# A nanobody against ribosomal protein uS11

The surface this nanobody covers is a face of β-strands, bordered by loops and a short stretch of helix, on the small ribosomal subunit protein uS11 from Holosporaceae. Aromatic and aliphatic side chains lie there among polar and basic ones.

The target sequence: MSKKKRVGVKKKSVHKSGKVYIKATSNNTIMTLVSNETKQVIAWCSPGVVNIKGSRKSTPYAAQTAANKLSEKMHEFGMVEVDIVLVGLGSGRDSAMKAIQGNGFRINSVEDRTSFPHNGCKLPRRPRV

The starting nanobody: QVQLVESGGGLVQAGGSLRLSCAASGYTLSIAQAGWFRQAPGKEREGVAAMLDFFGETLYADSVKGRFTISRDKGKNTVYLQMDSLKPEDTATYYCAAIVRDSGGGLYLHWGQGTQVTVSS

Folding the sequences together gives this model.
Amino acid sequence: MSKKKRVGVKKKSVHKSGKVYIKATSNNTIMTLVSNETKQVIAWCSPGVVNIKGSRKSTPYAAQTAANKLSEKMHEFGMVEVDIVLVGLGSGRDSAMKAIQGNGFRINSVEDRTSFPHNGCKLPRRPRV
Amino acid sequence: QVQLVESGGGLVQAGGSLRLSCAASGYTLSIAQAGWFRQAPGKEREGVAAMLDFFGETLYADSVKGRFTISRDKGKNTVYLQMDSLKPEDTATYYCAAIVRDSGGGLYLHWGQGTQVTVSS
């Protein structure tokens, strides 16, 4: 009874949900991907991999590029939703998040762990549009 | 140039212990984040333990939780993996990876060349 692998193709190992830790400084955006299922670090993506000689790199562009590369690995794991944890106020922060959204991941939560000197009137809100 | 050098691997009997070290050299000001990964023959490289200092978190794969401990010596730019209650399935090449702050203030991901750990029955 031979059957073709058209229907019922086995799915590869799946990490359906992950957490992306984003450290954004003025010059770098570093991303660490952790599986929510296994608690393993399953990918590191860093603009430091943009070991780009020359001092002229756009941190937003480098962050976007790194996030797109990370998103490719996330798709390989079958990931569909992510939680995001942020530290830092660097310009690559928004670019990285937008790149992850643009690759079709549901962002389930965003937690900003950046220390603010002023813990003011309104609570931090959801990601800006 | 920054280099990460692993040491402390070797042959040990099941139930034994090993301590791996990962030292950063070159233009290293500090280690900002570090992790240990392993790869057994014919398998994919998998994360084992990580210190995510920027986020105040330490992570362990479920397969090593309670047996392995990641730590570091802040004064020596060195990261350790204490491996206790070793099992034959822990046999692998162990790699250190770290986000390193160099003398110019940049943050870069580096990988070590690996050290072999073999656990015999």

Residues are numbered sequentially along each chain, without an antibody numbering scheme. All structures and effects on binding are computed, not measured. Each design is made from the best one so far, called the working design, and is compared with it.

## 1. D53->P and R101->E

The first edits are D53->P in CDR2 and R101->E in CDR3, and predicted binding improves greatly. Neither position holds a steady contact before or after. Elsewhere, binder E57 loses its hydrogen bond to target Y21, and binder L59 leaves target V34, so the contacts do not explain the gain. Proline may stiffen its loop, and glutamate may suit a basic target better than arginine, but neither edit can be credited alone. Both enter the working design.

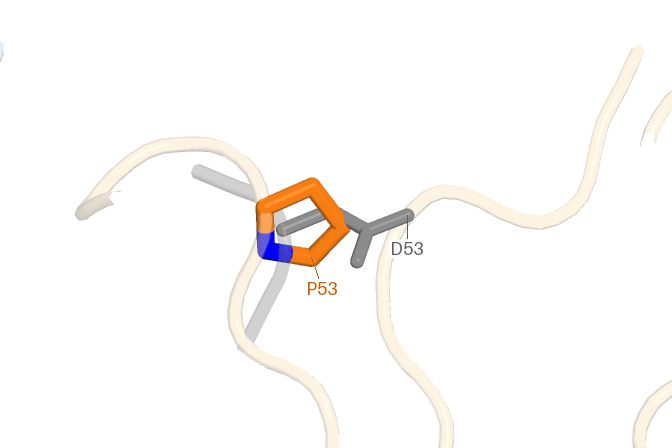
D53->P, with no target residue near enough to draw; in the close-ups the old side chain is gray, the new one orange and target residues blue. In every panel, a dashed line is a polar contact in that particular model; the discussion ignores those that don't recur across predictions.

## 2. G106->R

For G106->R in CDR3, the predicted verdict is detrimental. The glycine has no steady contact, and the arginine only grazes target K57, a residue of like charge. Binder D62 also loses touch with target K39. The edit is dropped.

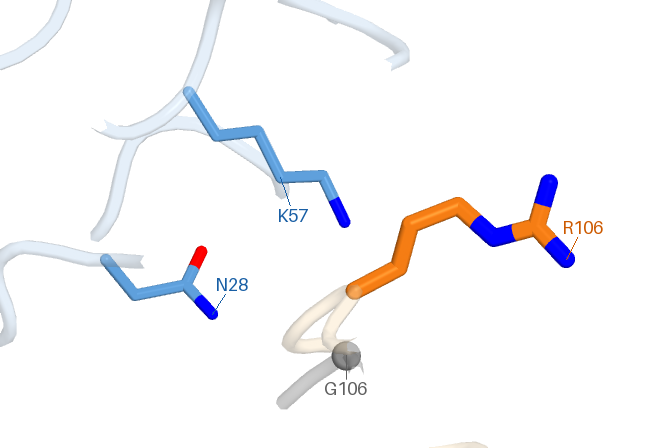
G106->R beside target N28 and K57.

## 3. Q33->Y

With Q33->Y in CDR1, the nanobody is predicted to bind more strongly than the working design. The glutamine hydrogen-bonds to target T32 and lies against W44, whereas the tyrosine rests on target V41, and the nanobody shifts its position.

Binder F37, E46 and D62, all in the framework, give up contacts with target V41, Q40 and T38, respectively. In exchange, binder E57 regains its bond to target Y21, L59 returns to target V34, and E101 bonds to target N28. The benefit probably comes from this reseating as a whole. Y33 joins the working design.

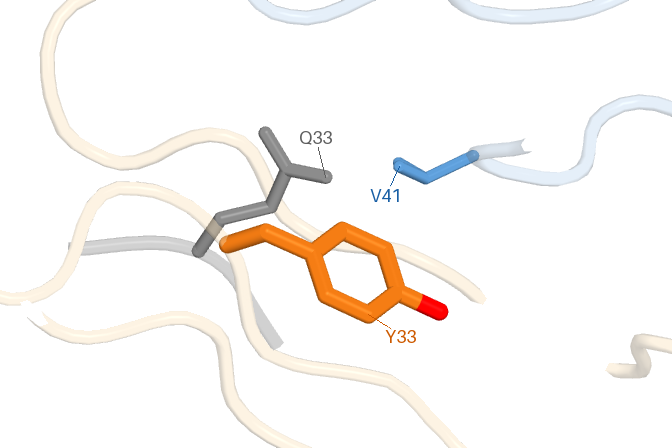
Q33->Y with target V41, the old binder superposed on the new pose.

## 4. V100->I and G106->R

The variant with V100->I and G106->R, both in CDR3, shows reduced binding in the prediction. Position 100 has no steady contact with either side chain. In the reseated complex, G106 brushes target S46, G48 and V49, and arginine forfeits that approach. The backbone of binder G104 gains a hydrogen bond to target K57, while binder L59 moves from target V34 to K39. Neither edit is kept.

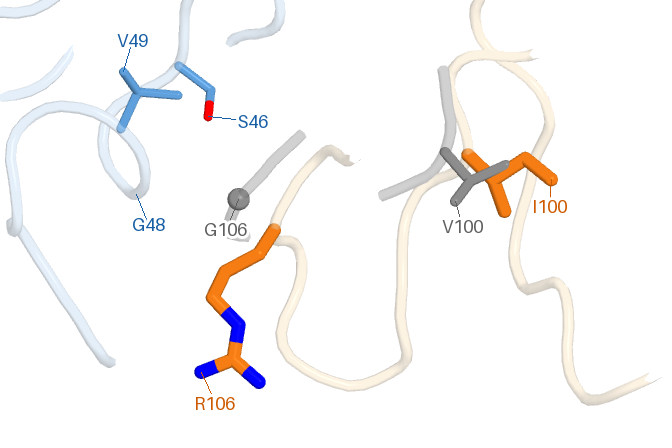
V100->I and G106->R, with target S46, G48 and V49.

## 5. F54->V

As for F54->V in CDR2, the nanobody is expected to bind worse. Both phenylalanine and valine lie against target K23, so the contacts offer no explanation. Valine branches close to the backbone, which might be awkward just after P53. The working design is unchanged.

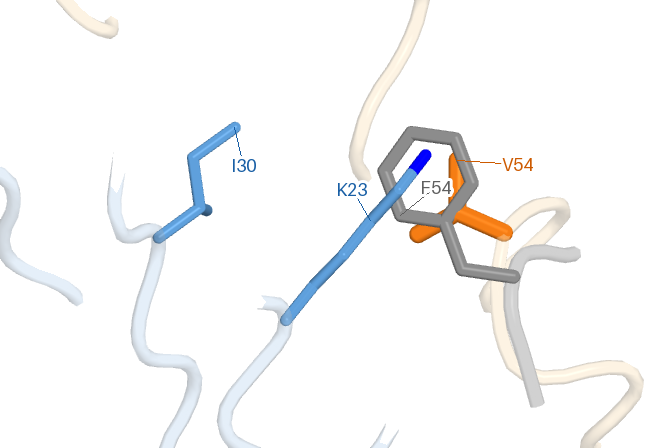
F54->V near target K23 and I30.

## 6. I99->F and G106->T

Next come I99->F and G106->T in CDR3, and modelled binding worsens sharply. Phenylalanine still meets target W44, as isoleucine does, but threonine trades the glycine's light contacts for a glancing one with target K57. The nanobody shifts and loses hydrogen bonds from E101 to target N28, from the G105 backbone to target S46, and from the L107 backbone to target W44. Added bulk at either position could be prying the loop away, and both edits are discarded.

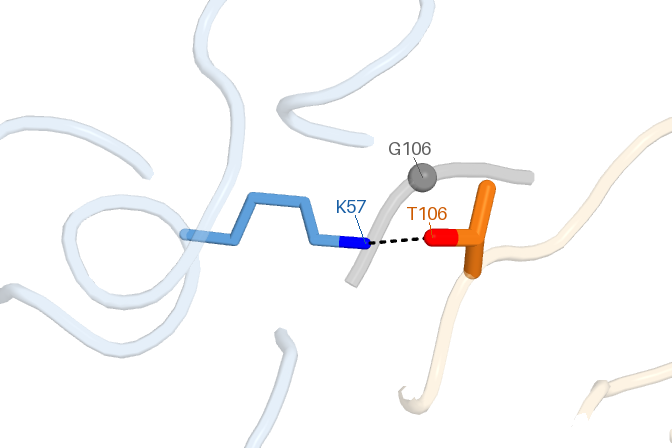
G106->T with target K57, the old binder superposed on the new pose.

## 7. E57->L

The computed verdict on E57->L in CDR2 is unfavorable. The glutamate lies against target Y21, hydrogen-bonds to it and forms a salt bridge with target R113. Leucine retains only the nonpolar contact, although binder L59 picks up target K39. The carboxylate appears to be what matters here, and E57 stays.

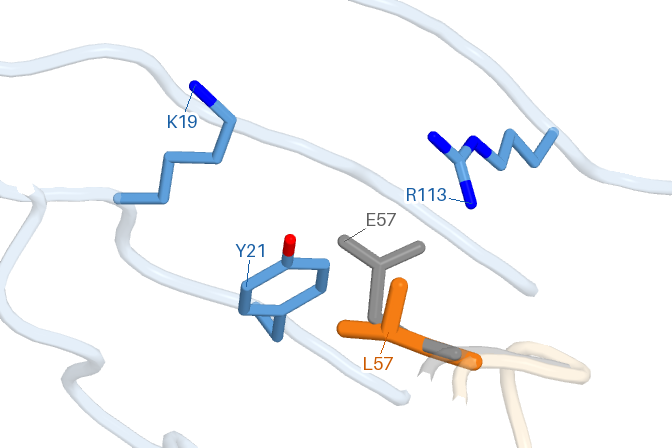
E57->L among target K19, Y21 and R113.

## 8. L109->D

Carrying L109->D in CDR3, the binder is predicted to bind far more weakly than the working design. Leucine rests on target W44, while aspartate, short and charged, finds no steady partner. Binder E101 and G105 lose their hydrogen bonds to target N28, and L107 loses its backbone bond to W44. This suggests that the leucine anchors much of the loop. The edit is rejected.

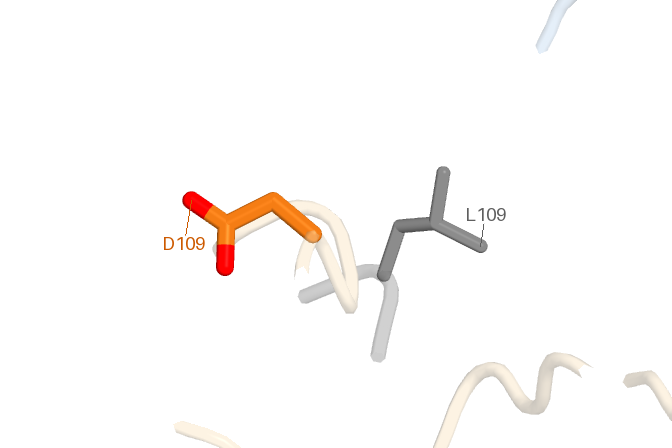
L109->D, the old binder superposed on the new pose, with no target residue near enough to draw.

## 9. G106->R

The G106->R variant, now made alone on the Y33 background, shows lower predicted binding. Arginine presses on target G48, replacing the glycine's light touch on S46, G48 and V49. The setback of design 4 therefore needs no help from V100->I. A close approach to the target's helix, with K57 nearby, probably disfavors a long, positive side chain. G106 remains.

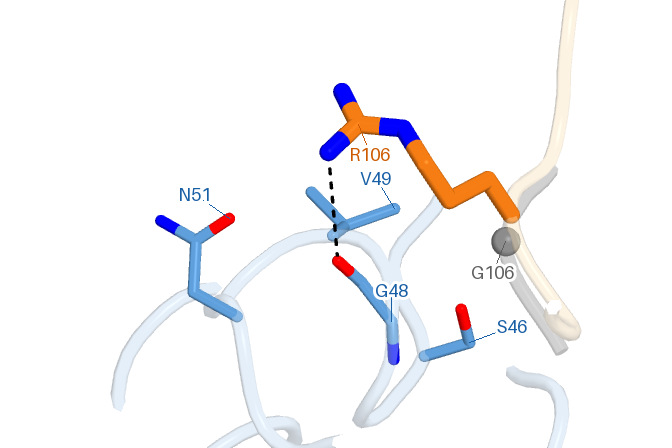
G106->R near target S46, G48, V49 and N51.

## 10. L52->I and G105->N

With L52->I in CDR2 and G105->N in CDR3, the nanobody ends up binding worse in the model. Leucine spans target Y21 and T32, but isoleucine reaches only Y21. The G105 backbone hydrogen-bonds to target N28 and S46, whereas asparagine lacks those bonds and merely skims target G48, V49 and K57. Binder F55 gains contact with target L86. Either edit could account for the decline, and neither is retained.

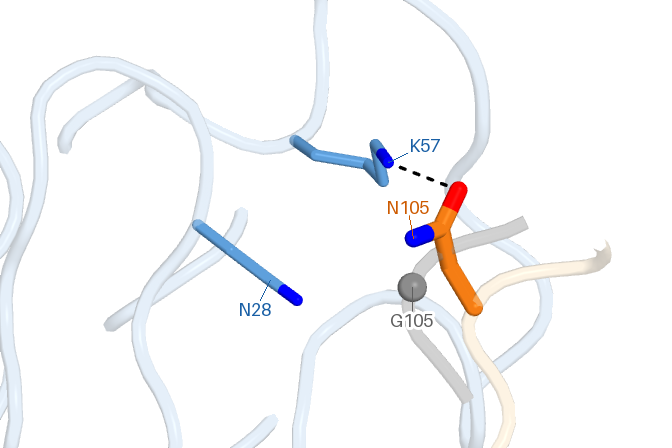
G105->N beside target N28 and K57.

## 11. Y33->H

Here the edit is Y33->H in CDR1, and predicted binding falls steeply. Histidine lies on target W44 instead of V41, and the nanobody moves. Framework contacts from the starting design return, with F37 on target V41 and E46 and A61 at target Q40. Meanwhile, binder E101 and G105 lose their bonds to target N28, and G105 also releases target S46. Like glutamine, histidine seems unable to hold the seating that the larger tyrosine supports. Y33 is kept.

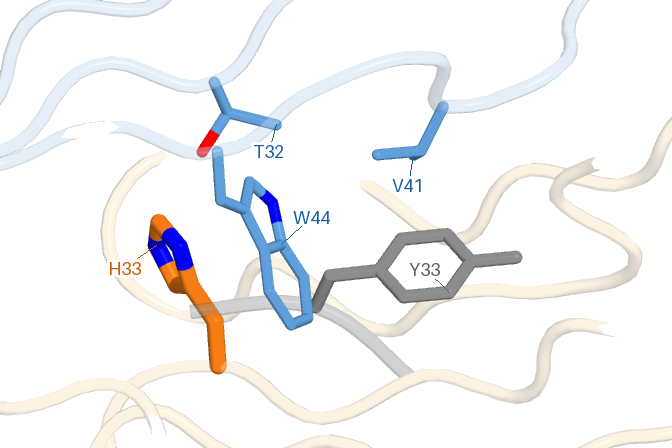
Y33->H among target T32, V41 and W44.

## 12. F55->L

For F55->L in CDR2, the computed verdict is strongly detrimental. Phenylalanine nestles among target Y21, I22, K23, V85 and V87, and its backbone hydrogen-bonds to target R113. Leucine touches only Y21 and V87 and loses that bond. Hydrophobicity alone seems insufficient where a broad, flat ring can cover the strands. The edit is dropped.

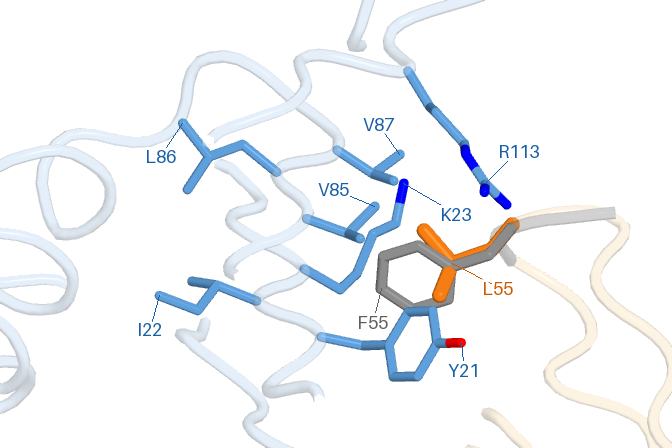
F55->L with target Y21, I22, K23, V85, L86, V87 and R113.

## 13. L52->G and I99->V

Given L52->G in CDR2 and I99->V in CDR3, the nanobody is expected to bind much more weakly than the working design. The edits remove the side chain covering target Y21 and T32 and shorten the one on target W44. No reliable bound arrangement emerges, so new contacts cannot be described. Thinning both nonpolar patches is a plausible cause, though their shares are unknown. Both edits are discarded.

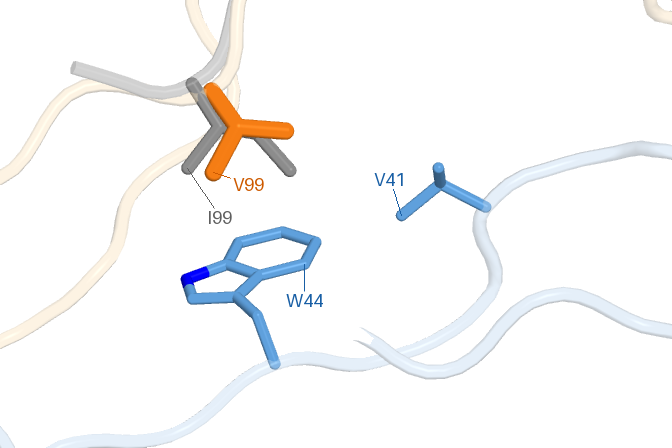
I99->V with target V41 and W44, the variant placed on the earlier design's pose.

## 14. L109->W

The L109->W variant in CDR3 shows greatly reduced binding in the model. Tryptophan leaves target W44 for V7, near the target's N-terminus. The nanobody shifts, and G105 loses its backbone bond to target N28. Together with the aspartate result, this suggests that the site needs both nonpolar character and moderate size. L109 stays.

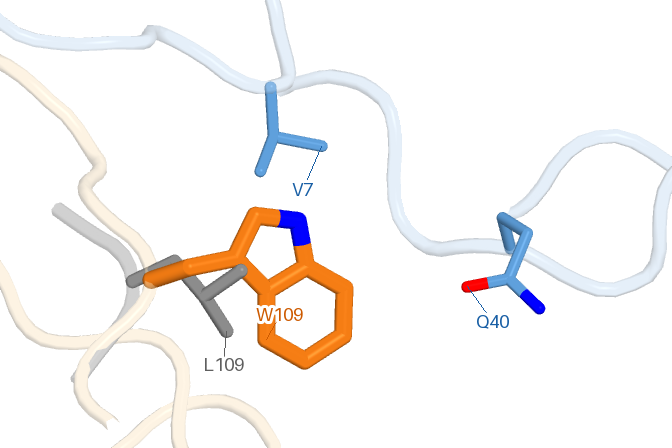
L109->W with target V7 and Q40, the old binder superposed on the new pose.

## 15. F55->Y and L59->E

As for F55->Y and L59->E, both in CDR2, the nanobody is predicted to bind about as well as before. Tyrosine keeps most of the phenylalanine's contacts, including the backbone bond to target R113. It loses target V85 but adds a hydrogen bond to the backbone of target K23. Glutamate lies against target K39, where leucine meets V34, and binder G105 gains a backbone bond to target G48. Both edits may be tolerated, or their effects may cancel. Neither is carried forward.

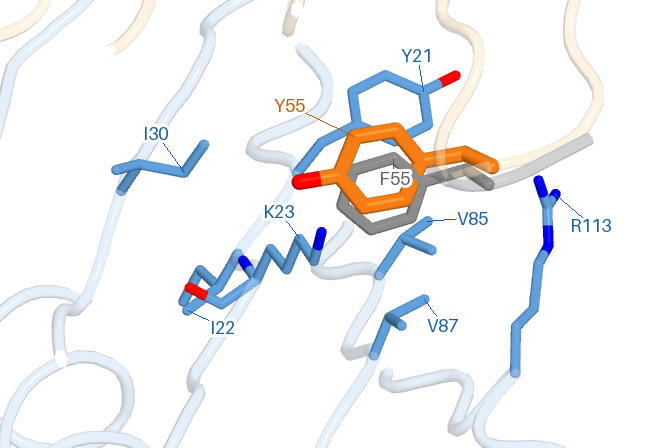
F55->Y with target Y21, I22, K23, I30, V85, V87 and R113.

## 16. A50->L

The edit is now A50->L in CDR2, and computed binding worsens greatly. Alanine has no steady contact, while leucine reaches target V34 and V41. Added nonpolar contact would ordinarily help, but binder L59 and Y33 already cover those valines, so crowding is a possible reason for the loss. A50 remains.

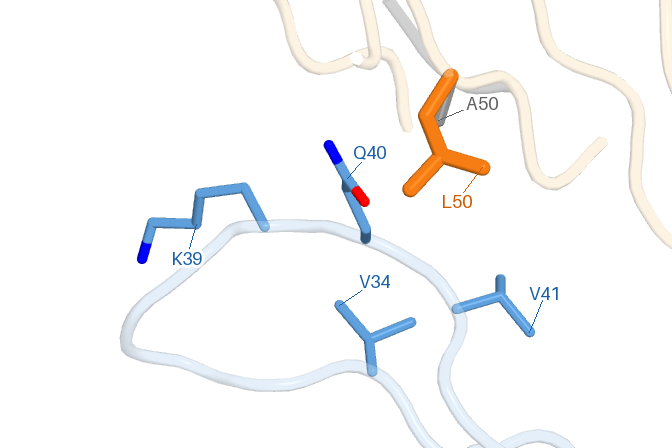
A50->L near target V34, K39, Q40 and V41.

## 17. F54->A

The predicted verdict on F54->A in CDR2 is beneficial. Alanine touches target K23, just as phenylalanine and valine do, so the contacts again leave the result unexplained. Since valine fares worse, smaller size alone is not the rule. Alanine may shed an unneeded ring without the strain of branching near the backbone. The edit enters the working design.

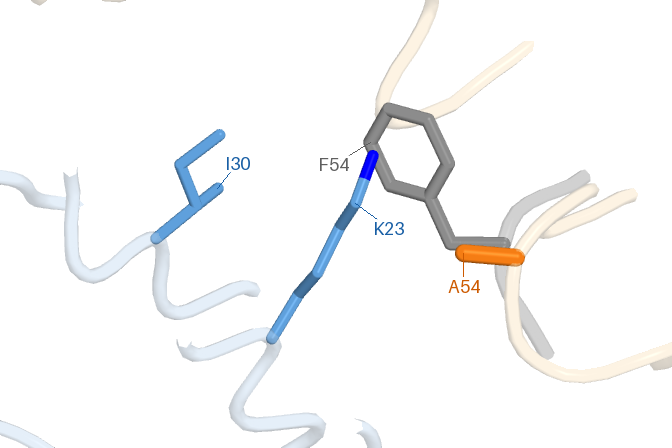
F54->A near target K23 and I30.

## The resulting nanobody

Design 17 is the best overall, carrying Q33->Y, D53->P, F54->A and R101->E. It is predicted to bind far better than the starting nanobody, and its interface is modelled with confidence.

Its sequence: QVQLVESGGGLVQAGGSLRLSCAASGYTLSIAYAGWFRQAPGKEREGVAAMLPAFGETLYADSVKGRFTISRDKGKNTVYLQMDSLKPEDTATYYCAAIVEDSGGGLYLHWGQGTQVTVSS

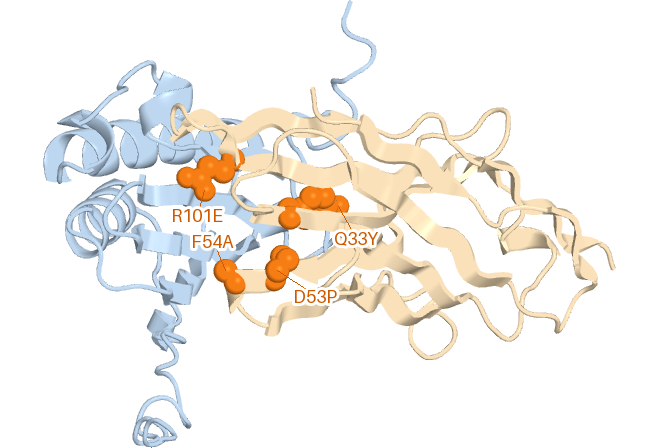
The final complex, with the target pale blue, the binder pale orange and the side chains that differ from the start as orange spheres.

## What this target wants from a binder

In CDR2, the predictions favor an aromatic ring at position 55, covering the target's strands around Y21 and V87, and a carboxylate at 57 for target Y21 and R113. They favor alanine at 54 and at 50. Leucine at 52 bridges target Y21 and T32, though it is only ever changed alongside another residue. In CDR1, tyrosine at 33 is preferred, resting on target V41.

In CDR3, the predictions favor medium-sized aliphatic side chains around target W44, supplied by I99, L107 and L109, with the clearest evidence at 109. Glycines at 105 and 106 appear to let the backbone approach target N28 and S46. E101 also bonds to target N28, but its benefit is established only jointly with P53.

The changes to avoid, by these predictions, are arginine at 106, aspartate or tryptophan at 109, histidine at 33, valine at 54, and leucine at 50, 55 or 57.